# Side-chain replacements in a minibinder against a Kaistella daneshvariae pyrophosphokinase

Target sequence: MSQHEATLLLGSNLGDKENNINSAIRLLEEQIGTIIARTEIIATEPVEFDSKNFFCNIAIVIKTQYSPVSLLKRLKALEKSMGRSTDTSVSKIYEDRIIDIDVIFFDKISFYSTELIIPHEKHLHQREFSRQLLDELMNIKKQ

Starting binder sequence: MTKIEKKYKKAYELYKLFKKDYPKIKYAKFEEDGDKVYLYAYFNDDDDDDDDDEDNYIKAILND

Computed backbone of the complex, before any changes:
């Protein structure tokens, strides 16, 4: 069956953020698809310091057999499996995220549903760190 | 096969995947506009609400 190419953006702003990202990537490879390209992990500090929790982010490209919606479901399940910490009583009010995974591109299609829109508008148009990472991915694929 | 024919084949493969993800999909429409193929997969039409949002279907556009 055909393999699909999906571009994902991962973020973490709680706990050992780089370890969380590395753990998510490991689980992704075990359960969802093969990593075929990745950026470095970057740290994004709060610009206005509204939150003391900065983010670490990475962009990756995977090969997967799953449809856009099936992929989203599996990514959400992965997020939930990582989000249950026995010691996470801090941040109950705002639910900081051990891991957050967004689908940015899927093959060369546009996809529109109530739960998923691809390409991902906010990351492409409103978040400079996301564009930086996506540009890095494009340069890696050119090399 | 031509590029547009390949896109129709990919659109049909996506539709089969969508039906597995969304068993409530009732039917699909395929439309061609320029070099793009549009796939609309509809959930049902007995409501006939004429709502102009995407609640009644999912949509995919096969680009290059």

The target was 2-amino-4-hydroxy-6-hydroxymethyldihydropteridine pyrophosphokinase. Its site combined an exposed strand, I109 to S113, with a neighboring patch around S67 and V69. Strand 3 of the 64-residue binder paired with the target strand through backbone hydrogen bonds, while helix 1 and the following loop covered the patch.

All structures and binding outcomes here were predicted by computer, not measured. Each variant was made from, and compared with, the best design so far, called the parent sequence. Residues belong to the binder unless marked as the target's.

## Y8→F, P23→D and L62→F

This variant ranked about level with the starting design, which remained the parent sequence. Positions 8 and 23 lay off the interface. On strand 3, F62 rested against target I109, which leucine had only grazed, but L14 lost its contact there. Gains and losses may have cancelled.

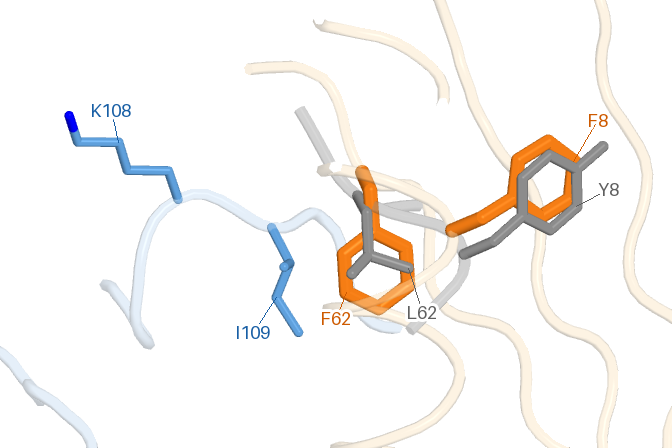
L62→F and Y8→F with target K108 and I109; old side chains are gray, new ones orange and target residues blue. Here and below, any dashes link polar atoms that lie close in one sampled model; the discussion ignores those that don't recur across predictions.

## I58→W and A60→Q

The modelled interface deteriorated sharply, and the binder could not be placed reliably. On strand 3, I58 had lain against target F111 and S113, with A60 just reaching target S110 and F111. Both replacements added bulk, which may have crowded the paired strands.

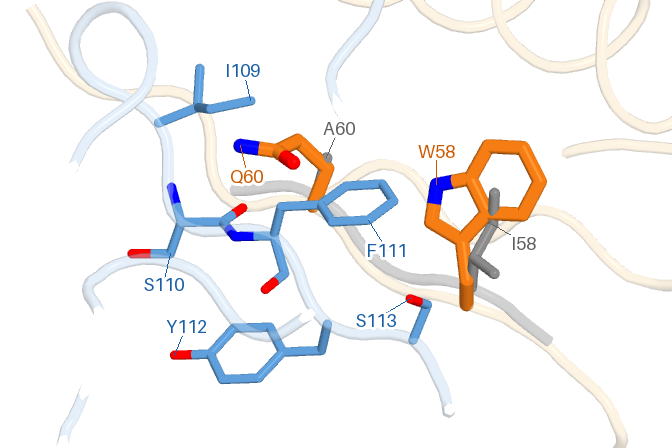
I58→W and A60→Q laid onto the earlier pose, with target I109 through S113.

## Y8→F, L17→M and F18→L

These helix 1 replacements ranked higher, and all were carried forward. M17 kept leucine's contacts with target H4 and S67, L18 still met target F111, and F8 stayed off the interface. Elsewhere, D21 gained contact with target V69 and L14 lost target I109. A flexible methionine and a smaller leucine may have let the helix settle better, although no replacement can be credited alone.

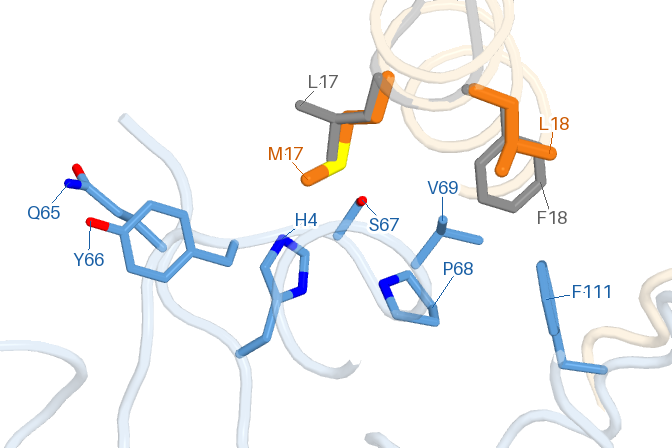
L17→M and F18→L with target residues including H4, S67, V69 and F111.

## D21→N and I58→V

The pair was predicted to destabilize the complex greatly, leaving its geometry uncertain. D21, in helix 1, had hydrogen-bonded to target S67 and S70 near the start of a target helix, where a negative charge is often welcome. Asparagine removed that charge, while valine shortened the side chain facing target F111 and S113. Either loss could have mattered.

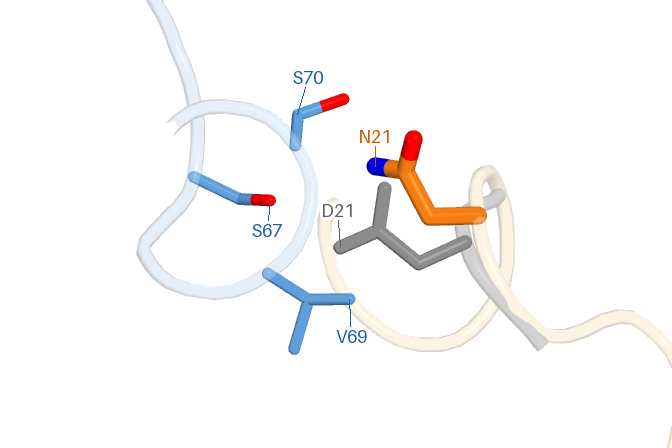
D21→N laid onto the earlier pose, with target S67, V69 and S70.

## M17→Q, Y57→I and A60→S

This variant ranked far lower, and the binder adopted a different pose. Q17 lacked methionine's contacts with target H4 and S67, and positions 57 and 60 lost their faint contacts with the target strand. Added polarity at 17 and 60 may have made the original arrangement less attractive.

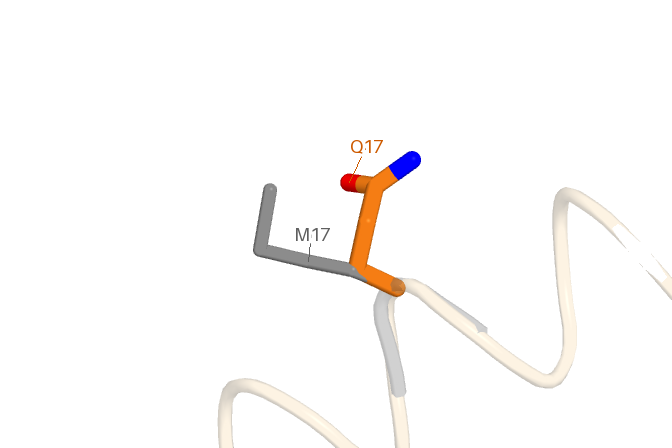
M17→Q, with the old binder laid onto the new pose and no target residue close enough to draw.

## D21→S, I58→E and K59→R

Together these were computed to be strongly unfavorable, and no dependable arrangement emerged. Serine removed the carboxylate that had bonded to target S67 and S70, and glutamate put a charge where isoleucine had met target F111. K59 had hydrogen-bonded to target Y112 through its backbone, as arginine also could, making that replacement a less obvious suspect.

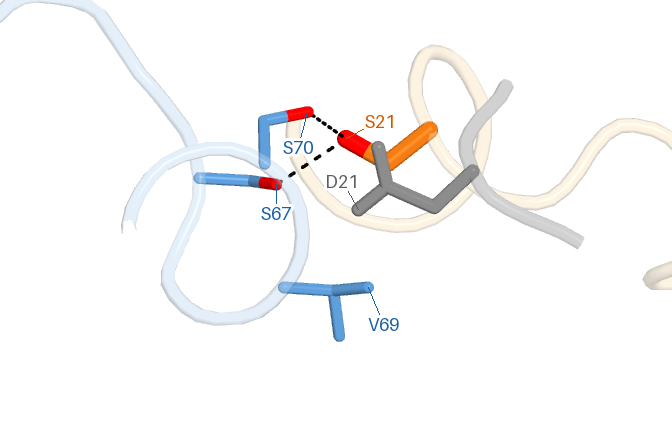
D21→S with target S67, V69 and S70.

## Y22→K and D64→W

The variant ranked lower than the parent sequence. In the loop after helix 1, K22 still touched target V69 and exchanged tyrosine's hydrogen bond and packing with target E115 for a salt bridge. The terminal W64 reached target D107 and I109 as well as K108. These added contacts did not explain the result, though an exposed salt bridge may have been a poor trade for an aromatic ring.

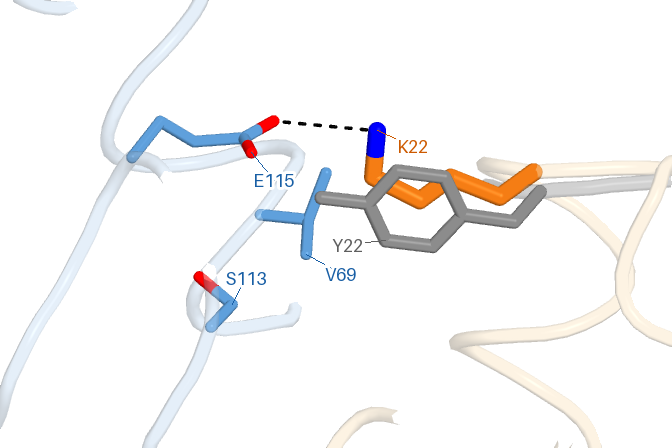
Y22→K with target V69, S113 and E115.

## D21→V, L62→M and D64→Y

A large deterioration of the modelled interface followed, with no trustworthy placement of the binder. Valine's side chain could not reproduce the hydrogen bonds from D21 to target S67 and S70. That was a plausible cause, but the residues facing target I109 and K108 had changed too.

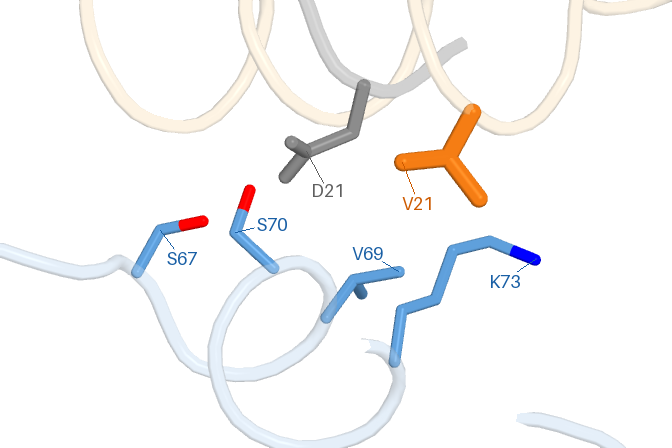
D21→V with target S67, V69, S70 and K73.

## A60→H and D64→W

These replacements were predicted to destabilize the complex severely, and its structure was left in doubt. W64 had been compatible with a defined pose alongside K22, so suspicion fell on H60. A ring probably did not fit where alanine had sat near target S110 and F111.

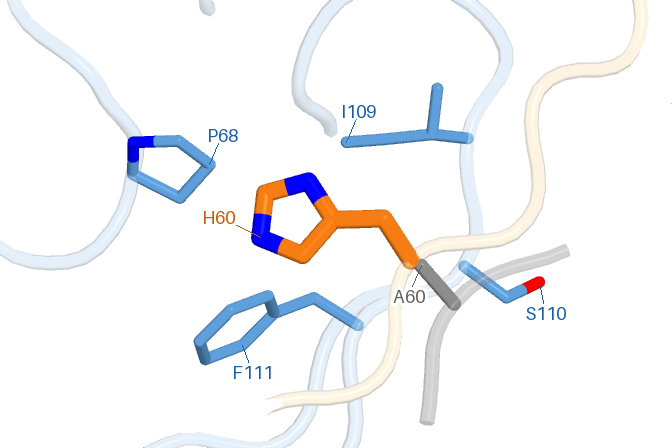
A60→H with target P68, I109, S110 and F111.

## L62→F and N63→H

The modelled interface improved, and this variant became the parent sequence. F62 lay against target I109, as leucine had. In the final loop, H63 kept the backbone hydrogen bond to target K108 and the hydrogen bond to target S110, and added packing against target K108 and I109. L14 also gained target F111. Histidine offered a flat ring as well as polar atoms, which may have suited this spot, although its effect was not separated from that of F62.

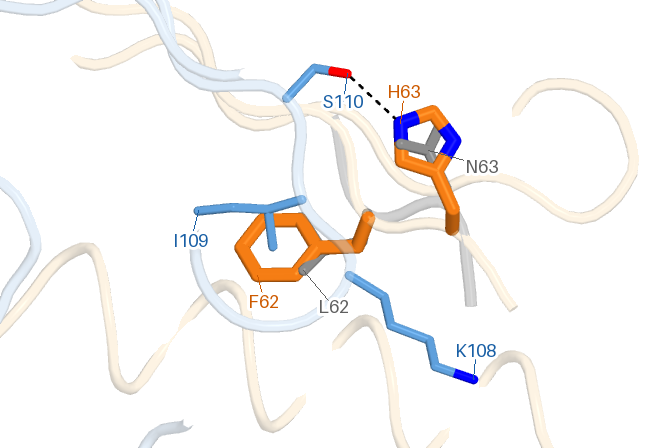
N63→H and L62→F with target K108, I109 and S110.

## K24→D, N44→G and Y57→R

The ranking was essentially unchanged, and the parent sequence was kept. Loop positions 24 and 44 made no lasting contact with the target, and arginine at 57 only brushed target Y112, as tyrosine had. Their peripheral location probably explained the tolerance.

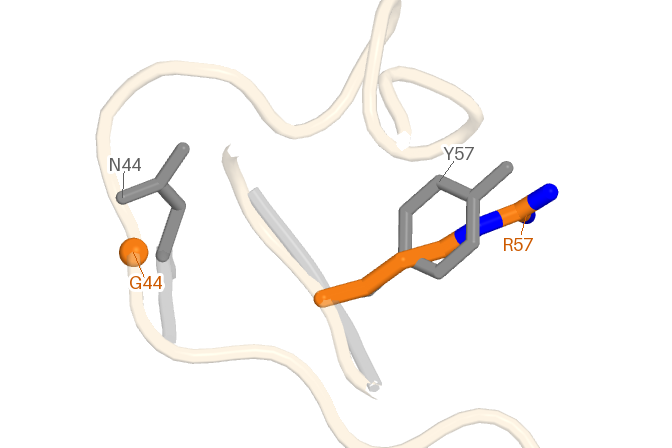
Y57→R and N44→G, with no target residue close enough to draw.

## A28→P, N56→S and Y57→R

This combination was computed to be unfavorable. Positions 28 and 56 stayed off the interface and R57 remained marginal, yet I58 lost contact with target S113. Since R57 had been tolerated in the preceding variant, one possibility was that proline, lacking a backbone NH, disturbed strand 1 and the binder's sheet.

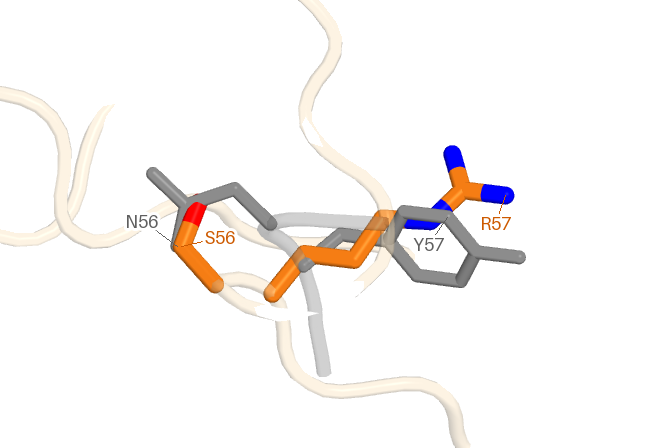
Y57→R and N56→S, with no target residue near enough to show.

## I58→V and H63→N

With these replacements the design ranked lower. V58 still reached target F111 and S113, though with a smaller side chain. N63 kept the backbone pairing with target K108 but lost histidine's packing and its hydrogen bond to target S110. The pose survived valine here, hinting that D21→N had contributed to the earlier, larger drop.

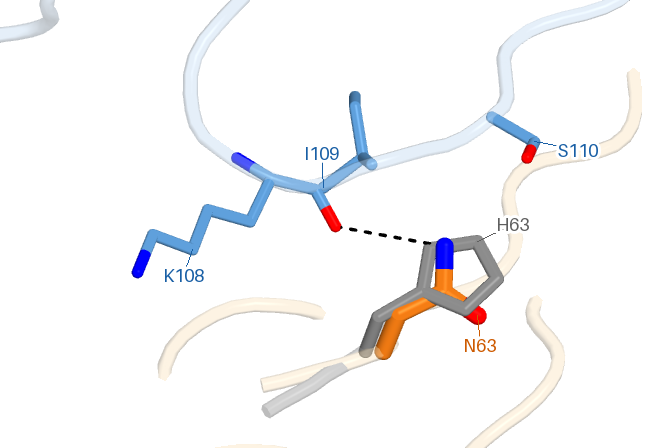
H63→N with target K108, I109 and S110.

## Y22→S, F62→E and D64→A

The modelled interface deteriorated greatly. S22 scarcely reached target V69 and lost the hydrogen bond to target E115. E62 still met target I109, but set a charge against a nonpolar side chain, while position 64 remained marginal. L14, I58 and I61 also lost contacts along the target strand, suggesting a general loosening once both aromatic rings were gone.

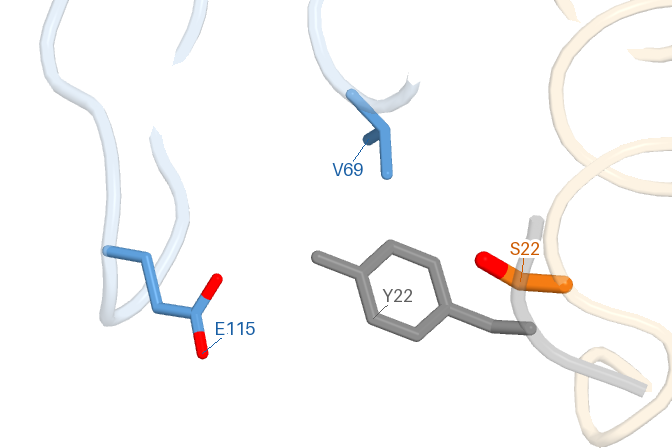
Y22→S with target V69 and E115.

## I61→Y and D64→E

This pair ranked far below the parent sequence. On strand 3, Y61 kept the backbone pairing with target S110 and the packing against target S110 and Y112, and added a hydrogen bond to that serine. E64 leaned on target K108, while L14 lost target F111. The contacts offered little explanation for so large a drop.

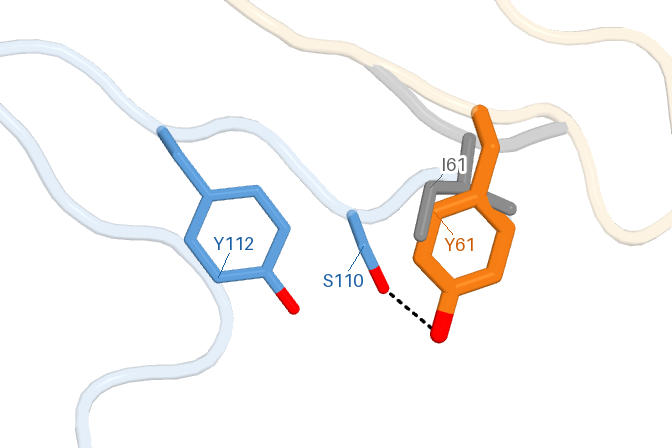
I61→Y with target S110 and Y112.

## K20→N and D47→E

These replacements were computed to be roughly neutral and were not retained. Neither position 20 in helix 1 nor position 47 in a loop engaged the target steadily, before or after.

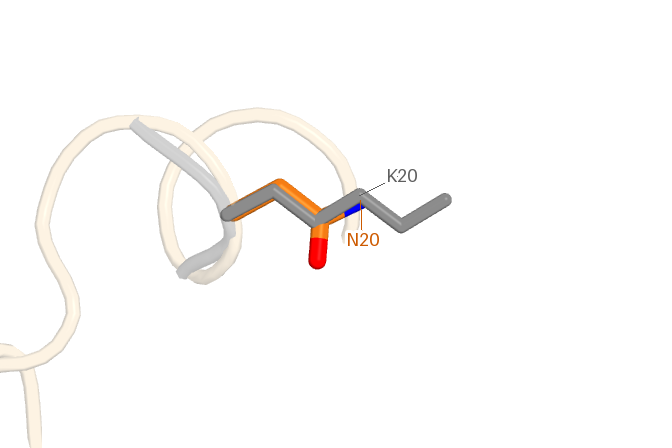
K20→N, with no target residue close enough to draw.

## L18→Q and I61→M

Strong destabilization of the complex was predicted, and the binder's position became uncertain. Glutamine brought a polar amide where leucine had covered target F111. Methionine removed a β-branched, strand-favoring residue opposite target S110 and Y112. Either could have undermined the interface.

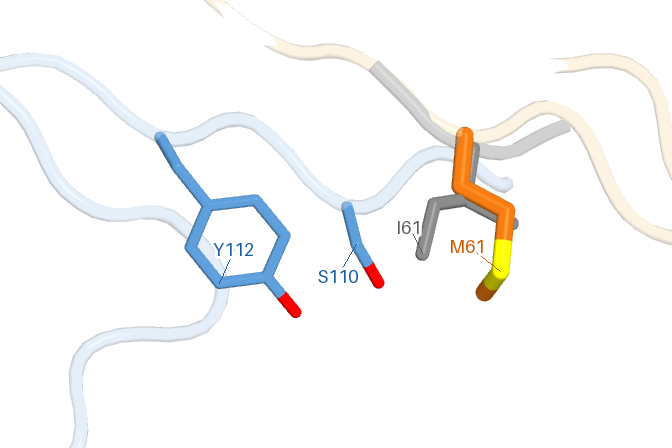
I61→M with target S110 and Y112.

## K10→E, M17→L and H63→Q

This variant ranked lower. Position 10 in helix 1 stayed off the interface. L17 touched only target S67, whereas methionine had also reached target H4 and Y66. Q63 lost histidine's hydrogen bonds and merely grazed target K108 and S110. The losses at 17 and 63 may both have contributed.

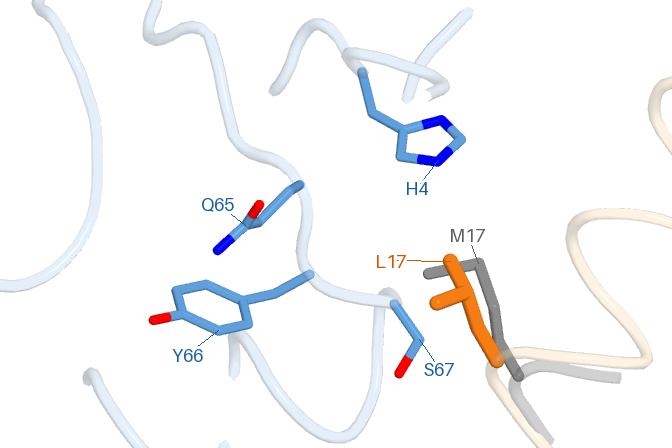
M17→L with target H4, Q65, Y66 and S67.

## The final design and what this target wants

The best design carried Y8→F, L17→M, F18→L, L62→F and N63→H. It ranked far higher than the start, and its interface was predicted with confidence.

Final binder sequence: MTKIEKKFKKAYELYKMLKKDYPKIKYAKFEEDGDKVYLYAYFNDDDDDDDDDEDNYIKAIFHD

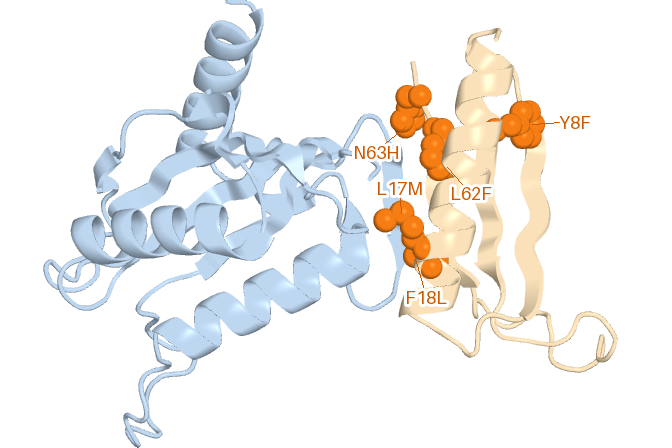
The final complex, with the target pale blue, the binder pale orange and side chains that differ from the start as orange spheres.

The predictions favored backbone pairing from K59, I61 and H63 to target Y112, S110 and K108, respectively. Along this strand they favored isoleucine at 58 and 61, a small alanine at 60, a hydrophobic residue at 62 against target I109, and a histidine at 63 that both packed and hydrogen-bonded.

On the helical side, they favored nonpolar L14 and L18 against target F111, and a long, flexible M17 reaching target H4, Y66 and S67. The preferred polar anchors were D21, bonded to target S67, and Y22, spanning target V69 and E115.

Variants ranked lower when they replaced D21, Y22 or I61, enlarged A60, resized I58, put polar groups at the hydrophobic contacts, or placed proline in strand 1. Because replacements always came in groups, these were inferred cautions rather than isolated effects. Extra contacts alone did not ensure better predicted binding.